The target was the Spx/MgsR family RNA polymerase-binding regulatory protein from a Calditrichota bacterium.

Target sequence: MIKVYGVPSCDQIKKTKTFFQKENIEFTFVNIRKETLDRDKLNKVIDQLGIDVVLNRRGMLYRKLGLKDKNLNNDQLADELFNEQGMIKRPLIEQGKLFHIGYNEQEILKFLKE

Starting minibinder sequence: PPDYGFMSEQEEQEFIESAFEELQDMYEYYEEKYGGQFESKDDLLDALEQEMINEVYEETDDEQAIDFSIYLVREWVRQKKQQ

Predicted complex (target, then binder):
């Protein structure tokens, strides 16, 4: 079972959905503004991919929280990310116990074959 | 509205609703943090509009996505000014 996490108004989400539909890849879309990840799942994503891969440091939410100037360690950054999951990079793609971030069709196909 | 490739009516509605929710959330943040720095609601909305347009260019290089997203930002601001 494949899940795609993000928000409907994101261009990369629209492209991911279109790509999966075109390739006949069955998936469930999860709107993270309506259904956030629980702590255990977010921890697994961060453990597998690394906080620097998961955390979007370039968006308005990161700037809004002033995180650039706070010198937070990785555990503190993970807490901030849990409390504001709009900072998770999109798409986040889950298959079984494995996770992938980003819209690149060749990388996604490689990931799904793992 | 600008062309953004195919979306079903339901998909387009969900896209627009999600975009408007994000705009409303950011407006509330701007009002709380910066509201006292503006002479009017319209001035605050003009500043927010420019910031959100800048973010659209940061998020994607797809010209159709950019055009559609900017249209939504401007339309939301226009509607908000009339309330």
């Amino acid at each position: 079972m494949i899940k795609v996490y993000g928000v409907p108004s994101c261009d990369q989400i629209k492209k991911t959905k279109t790509f999966f539909q075109k390739e006949n890849i069955e998936f469930t879309f999860v709107n993270i503004r309506k259904e956030t990840l629980d702590r255990d799942k977010l921890n697994k994503v961060i453990d597998q991919l690394g906080i620097d891969v998961v955390l979007n440091r370039r968006g308005m939410l990161y700037r809004k929280l002033g995180l650039k100037d706070k010198n937070l360690n990785n555990d503190q950054l993970a807490d901030e990310l849990f409390n504001e999951q709009g900072m998770i990079k999109r798409p986040l793609i889950e298959q079984g116990k494995l996770f992938h971030i980003g819209y690149n069709e060749q990388e996604i196909l490689k990931f799904l074959k793992e | 509205p600008p062309d953004y490739g195919f979306m079903s009516e339901q998909e387009e509605q969900e896209f627009i609703e999600s975009a408007f929710e994000e705009l409303q959330d950011m407006y509330e943040y701007y009002e709380e943090k910066y509201g006292g720095q503006f002479e009017s609601k319209d001035d605050l909305l003009d500043a927010l509009e420019q910031e959100m347009i800048n973010e659209v260019y940061e998020e994607t290089d797809d010209e159709q996505a950019i055009d559609f997203s900017i249209y939504l930002v401007r339309e939301w601001v226009r509607q908000k000014k009339q309330q």

All structures and all effects of mutations were inferred by computation rather than measured.

## Candidate 1: E51->G

The predicted binding verdict on E51->G in the binder was about even with the starting design, which remained the reference. In helix 2, E51 had rested against target M60, whereas glycine only grazed it, and binder E22 also lost its contacts with target S9 and R33. These interactions appeared to contribute little.

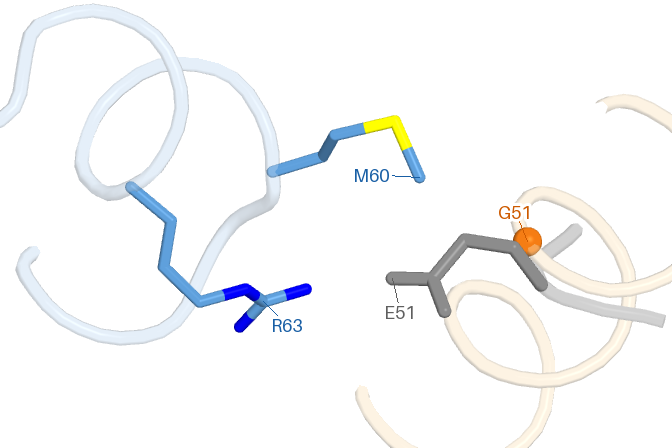
E51->G beside target M60 and R63, with the old side chain in gray, the new one in orange and target residues in blue. Each close-up shows one of several predicted models, with close polar atoms joined by dashes; the text counts only contacts that most of the models share.

## Candidate 2: Y4->H

With Y4->H, predicted affinity went sharply down. The binder's loop tyrosine had hydrogen-bonded to target D11 and held target K14 through packing and a backbone hydrogen bond. Histidine left the complex without a reliable pose, perhaps because its smaller ring could not span both partners.

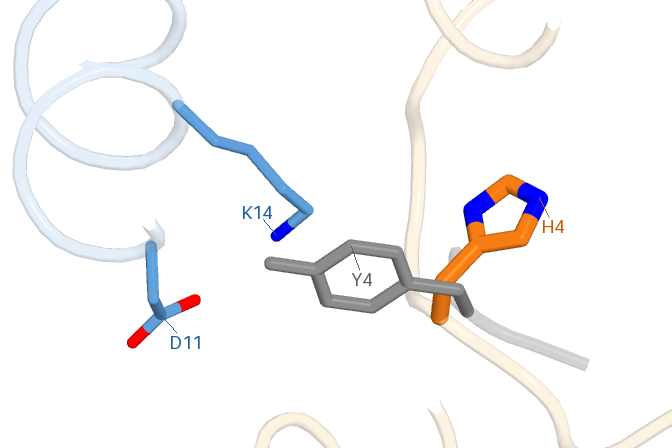
Y4->H with target D11 and K14.

## Candidate 3: Y4->E

Y4->E, compared with the reference, was predicted to reduce affinity for the target greatly. No dependable binding arrangement emerged. Although glutamate could in principle pair with target K14, it removed the ring that lay against that lysine and probably brought a negative charge near target D11.

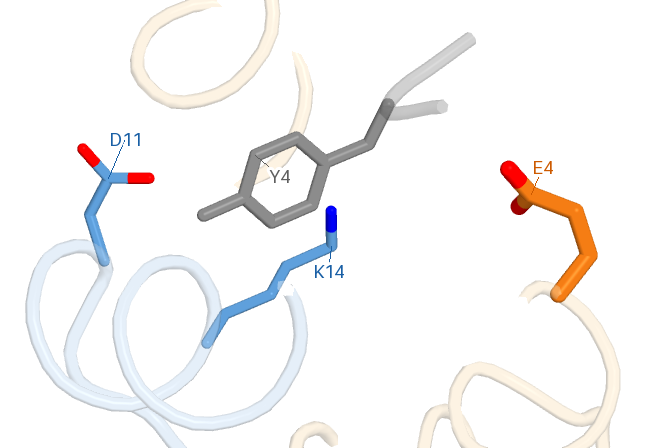
Y4->E laid onto the earlier design's pose, with target D11 and K14.

## Candidate 4: Y4->Q

For Y4->Q, the computed verdict was much weaker binding, and the binder's placement became uncertain. Glutamine is neutral and can form hydrogen bonds, so charge repulsion alone could not explain the losses at this position. A flexible polar chain seemed a poor substitute for an aromatic ring against target K14.

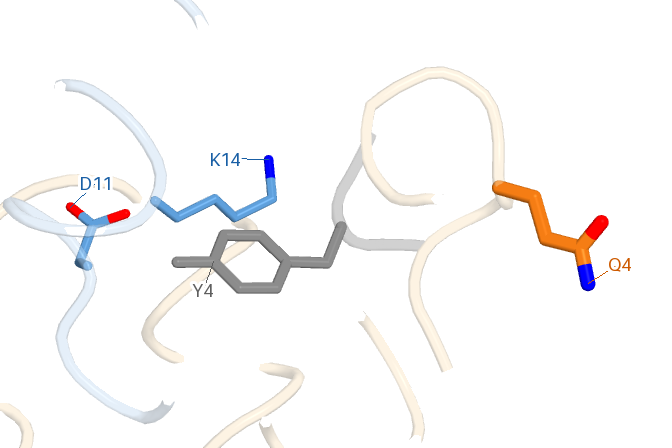
Y4->Q superimposed on the earlier design's pose, beside target D11 and K14.

## Candidate 5: A65->K

A65->K sent modelled affinity steeply down. The alanine in binder helix 3 had sat against target D11, and although lysine offered a complementary charge, no convincing complex resulted. The likeliest inference was that a space suited to a methyl group could not take a long side chain.

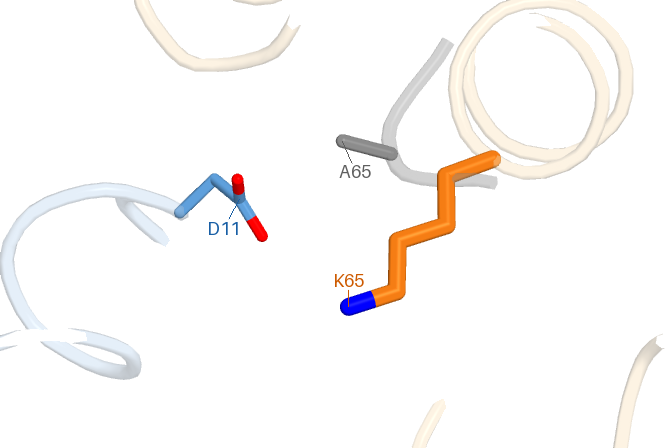
A65->K next to target D11.

## Candidate 6: E21->Y

Relative to the reference, E21->Y was predicted to weaken binding substantially. The helix 1 glutamate had formed a salt bridge with target K34, while tyrosine merely brushed target R33. Binder E22 and D25 also lost their packing and salt bridge, respectively, with R33. This basic target loop apparently preferred an acidic partner to a bulky neutral one.

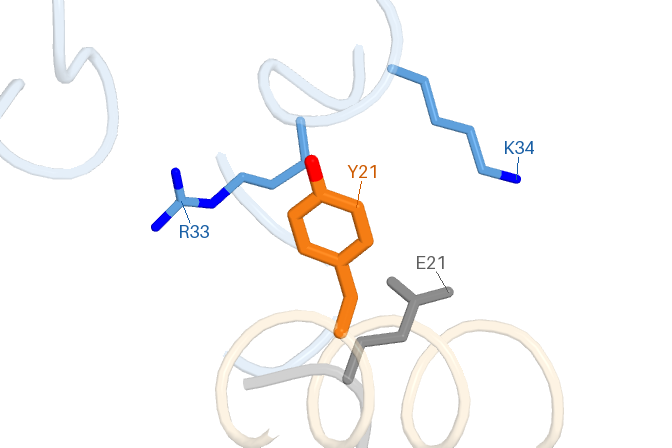
E21->Y near target R33 and K34.

## Candidate 7: Y29->D

The verdict on Y29->D was a large loss of predicted binding. From helix 1, Y29 had lain along target K64 and hydrogen-bonded to its backbone. The aspartate variant could not be positioned reliably, suggesting that an opposite charge did not compensate for the reach and surface of tyrosine.

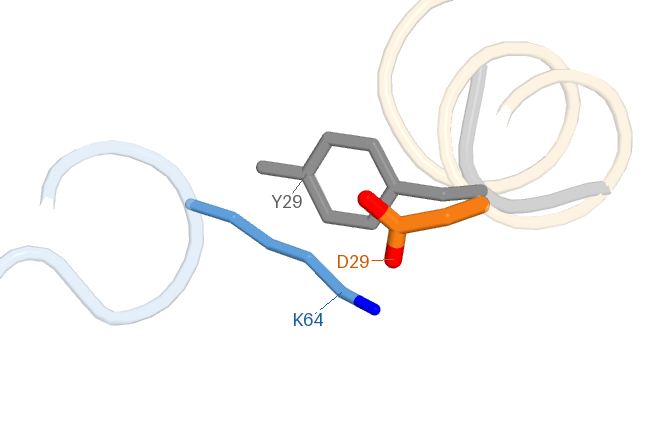
Y29->D laid onto the earlier design's pose, with target K64.

## Candidate 8: E55->Q

With E55->Q, predicted affinity went up, and this candidate became the reference. The helix 2 residue still packed against target M60, but its salt bridge to target R63 became a hydrogen bond. A neutral amide may have been easier to bury beside methionine while still offering arginine a polar partner.

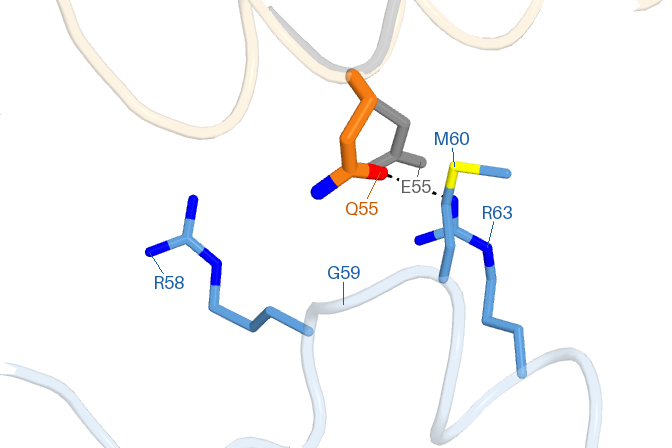
E55->Q among target R58, G59, M60 and R63.

## Candidate 9: E51->Y

E51->Y, compared with the new reference, was predicted to leave affinity about the same and was not retained. Tyrosine kept the contact with target M60 and added a hydrogen bond to target R63. Together with the earlier glycine result, this pointed to a tolerant position where additional contact brought little benefit.

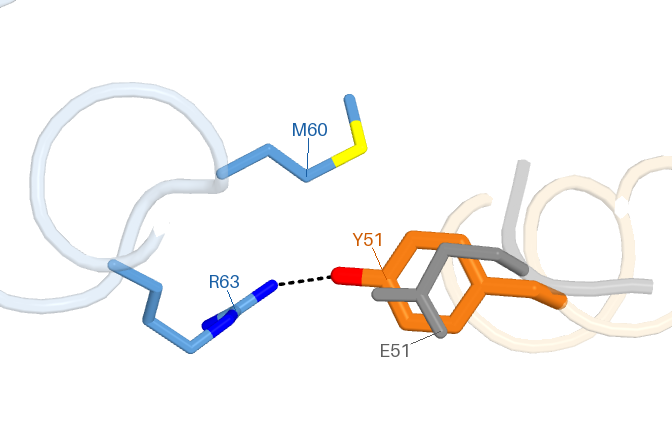
E51->Y with target M60 and R63.

## Candidate 10: Y30->F

The computed binding verdict on Y30->F was steady, so the reference stood. Y30, in binder helix 1, had made no persistent target contact, and phenylalanine only skimmed target M60. A salt bridge appeared between binder E58 and target R58 without evident gain. The hydroxyl at this peripheral position seemed dispensable.

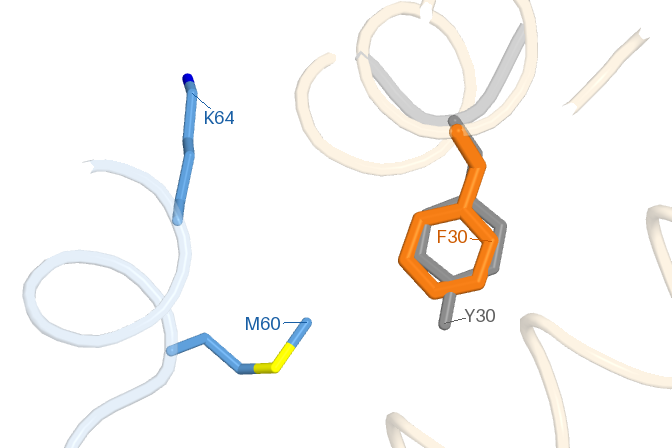
Y30->F near target M60 and K64.

## Candidate 11: F15->Q

Expected affinity fell sharply with F15->Q. The helix 1 phenylalanine had covered target loop residues P8 and S9, and with glutamine the binding mode was no longer well defined. Aromatic faces pack well against proline rings, an interaction that a flexible amide probably could not reproduce.

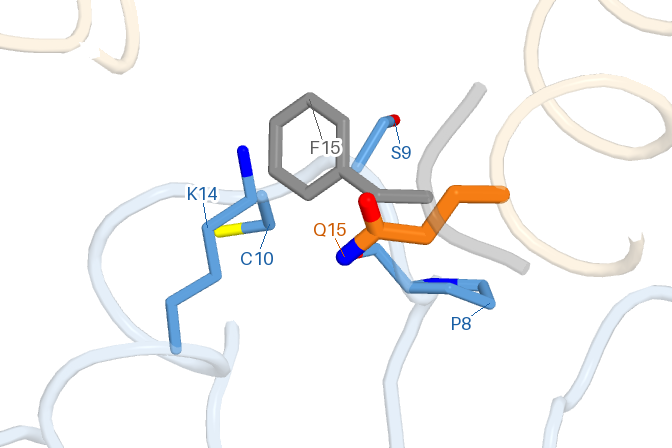
F15->Q beside target P8, S9, C10 and K14.

## Candidate 12: Y4->F

Against the reference, Y4->F was predicted to reduce affinity. Phenylalanine preserved the packing and backbone hydrogen bond with target K14, but touched target D11 without hydrogen-bonding to it. Because only the hydroxyl had been removed, that group appeared useful in this design, although the ring sufficed to maintain a pose.

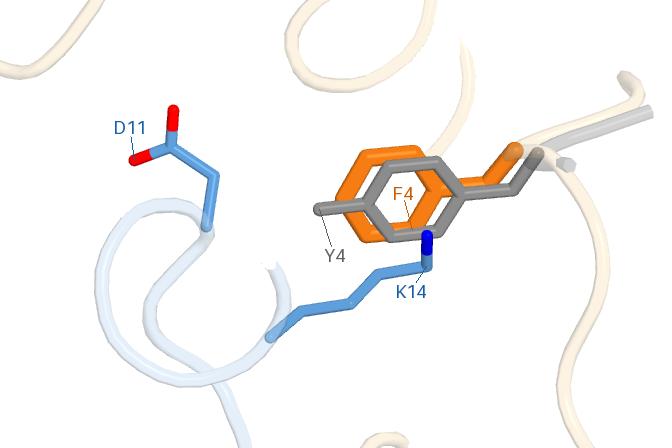
Y4->F with target D11 and K14.

## Candidate 13: E14->Q

For E14->Q in the binder, the verdict was far poorer predicted binding, with no trustworthy pose. The helix 1 glutamate had made only glancing contact with target P8, so direct contacts did not explain the result. Longer-range attraction to the target's basic residues was one possibility.

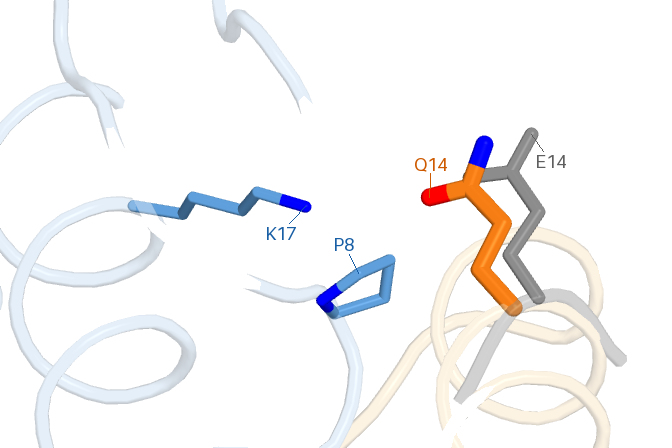
E14->Q overlaid on the earlier design's pose, with target P8 and K17.

## Candidate 14: M26->E

M26->E drove computed affinity far down. The methionine in binder helix 1 had made a hydrophobic contact with target M60, and the variant found no settled placement. Burying a carboxylate in that nonpolar patch would probably have carried a heavy cost in lost hydration.

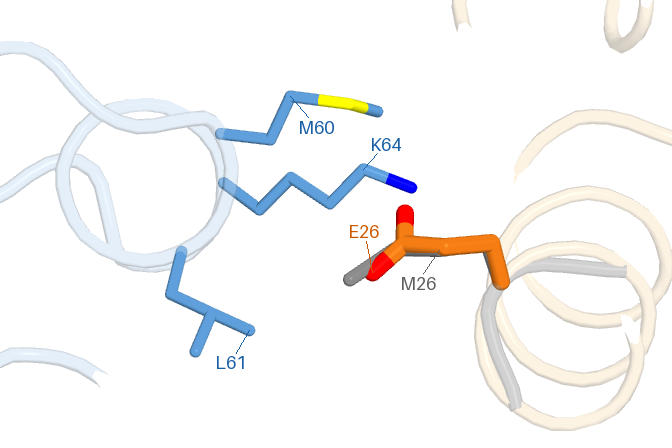
M26->E laid onto the earlier design's pose, with target M60, L61 and K64.

## Candidate 15: Y4->H

Y4->H, now made in the reference carrying Q55, was predicted to lower affinity. This time a pose was obtained, in which histidine kept both interactions with target K14 but lacked the hydrogen bond to target D11. Binder G5 and F6 engaged K14 as binder M7 released it, and binder S18 gained a hydrogen bond to the backbone of target S9. These adjustments evidently did not make up for the tyrosine.

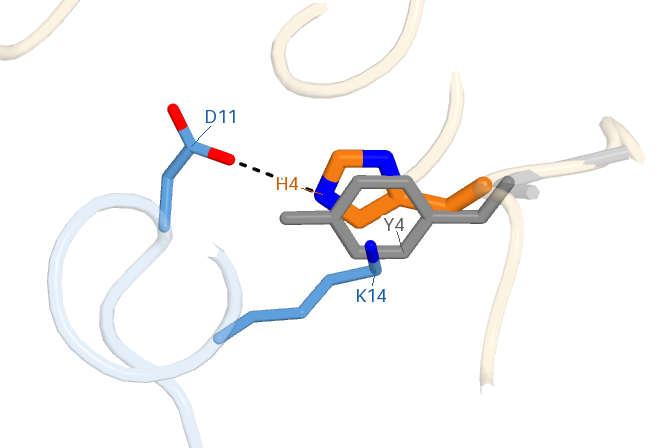
Y4->H alongside target D11 and K14.

## Candidate 16: F15->W

The verdict on F15->W was improved predicted binding, and W15 joined Q55 in the reference. Tryptophan retained target P8 and S9 and extended to C10, D11 and K14. Binder G5 gained a backbone hydrogen bond to target K14, and binder F6 replaced M7 against that lysine. The broader ring plausibly filled the site well enough to outweigh two losses: the hydrogen bond from binder Y4 to target D11 and the packing of binder S18 against target S9.

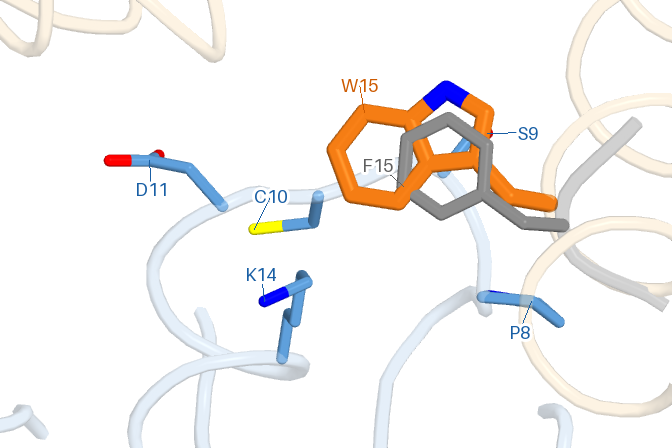
F15->W with target P8, S9, C10, D11 and K14.

## Candidate 17: W15->L

With W15->L, modelled affinity dropped steeply from the new reference. Leucine reached only target P8 and S9, giving up C10, D11 and K14. Binder S18 regained its packing against target S9 and bonded to its backbone, but did not offset the loss. Hydrophobicity alone seemed insufficient without a broad aromatic surface.

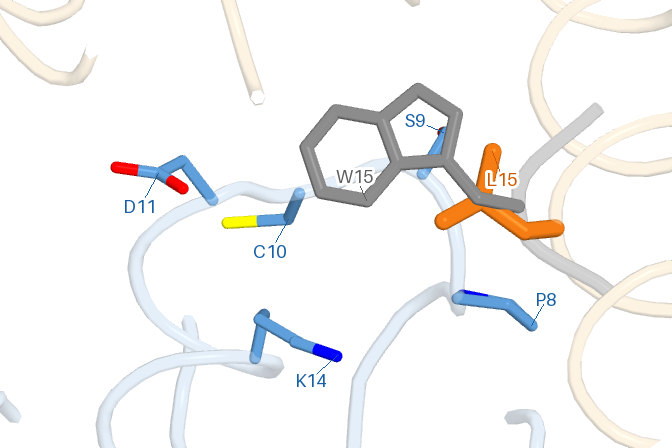
W15->L beside target P8, S9, C10, D11 and K14.

## Candidate 18: E11->D

E11->D, compared with the reference, was predicted to roughly preserve affinity and was not carried forward. Shortening this acid in binder helix 1 exchanged packing against target K14 for a salt bridge with target K17. The two interactions may have been of similar value.

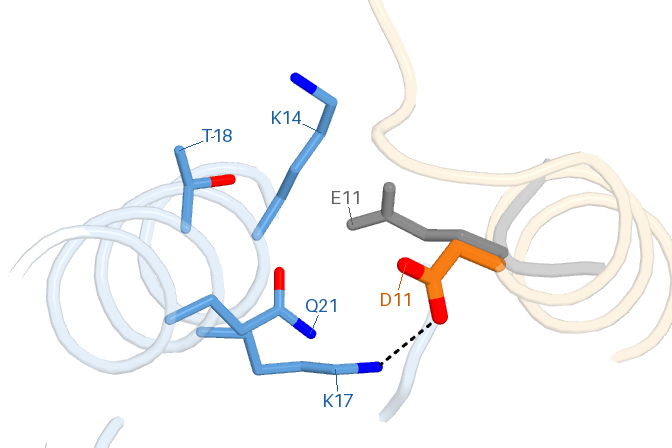
Binder mutation E11->D with target K14, K17, T18 and Q21.

## Candidate 19: E14->T

The predicted binding verdict on E14->T was much worse, and the pose became unreliable. Binder E14 had only lightly touched target P8 and K17, so contacts again offered no explanation. Threonine is a poor helix former, but the similar result with glutamine made the lost negative charge the more likely common cause.

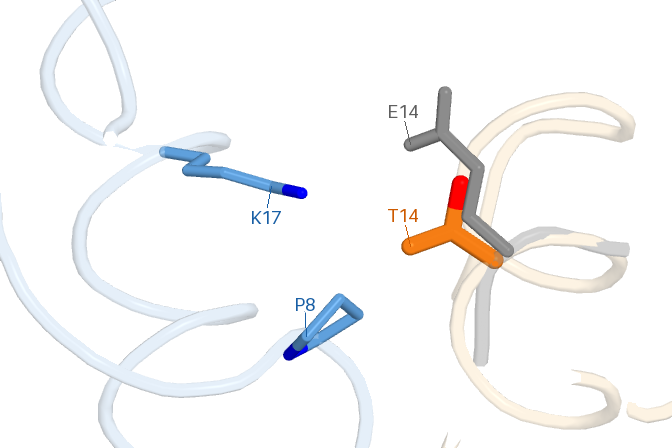
E14->T superimposed on the earlier design's pose, with target P8 and K17.

## The resulting design and the target's preferences

The best design overall was candidate 16, which carried E55->Q + F15->W. It was predicted to bind better than the starting design, and its interface was modelled with confidence.

Final sequence: PPDYGFMSEQEEQEWIESAFEELQDMYEYYEEKYGGQFESKDDLLDALEQEMINQVYEETDDEQAIDFSIYLVREWVRQKKQQ

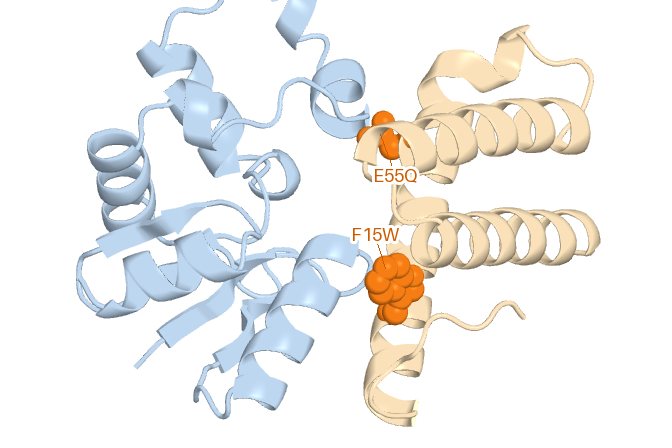
The whole final complex, with the target in pale blue, the binder in pale orange and the side chains changed by E55->Q + F15->W as orange spheres.

The predictions favored aromatic coverage of the target surface formed by P8 to D11 and K14. At binder position 15, tryptophan surpassed phenylalanine, whereas leucine and glutamine fared badly. Tyrosine was preferred at binder position 4, although all alternatives were tested before W15 arrived and the Y4 hydrogen bond to target D11 disappeared. Nearby, binder position 65 favored the small alanine over lysine.

Around target M60, R63 and K64, the predictions favored a nonpolar methionine at binder position 26, a tyrosine able to reach the target backbone at 29, and a neutral amide at 55. In the final complex, Q55 hydrogen-bonded to both target R63 and the backbone of target M60. Glutamate was preferred at binder position 21, opposite target K34, and at binder position 14 despite its sparse contacts.

Binder positions 11, 30 and 51 accepted the substitutions tried without a clear gain. The changes to avoid, according to the predictions, were shrinking the interface aromatics, placing charge at closely packed sites, and neutralizing binder E14 or E21.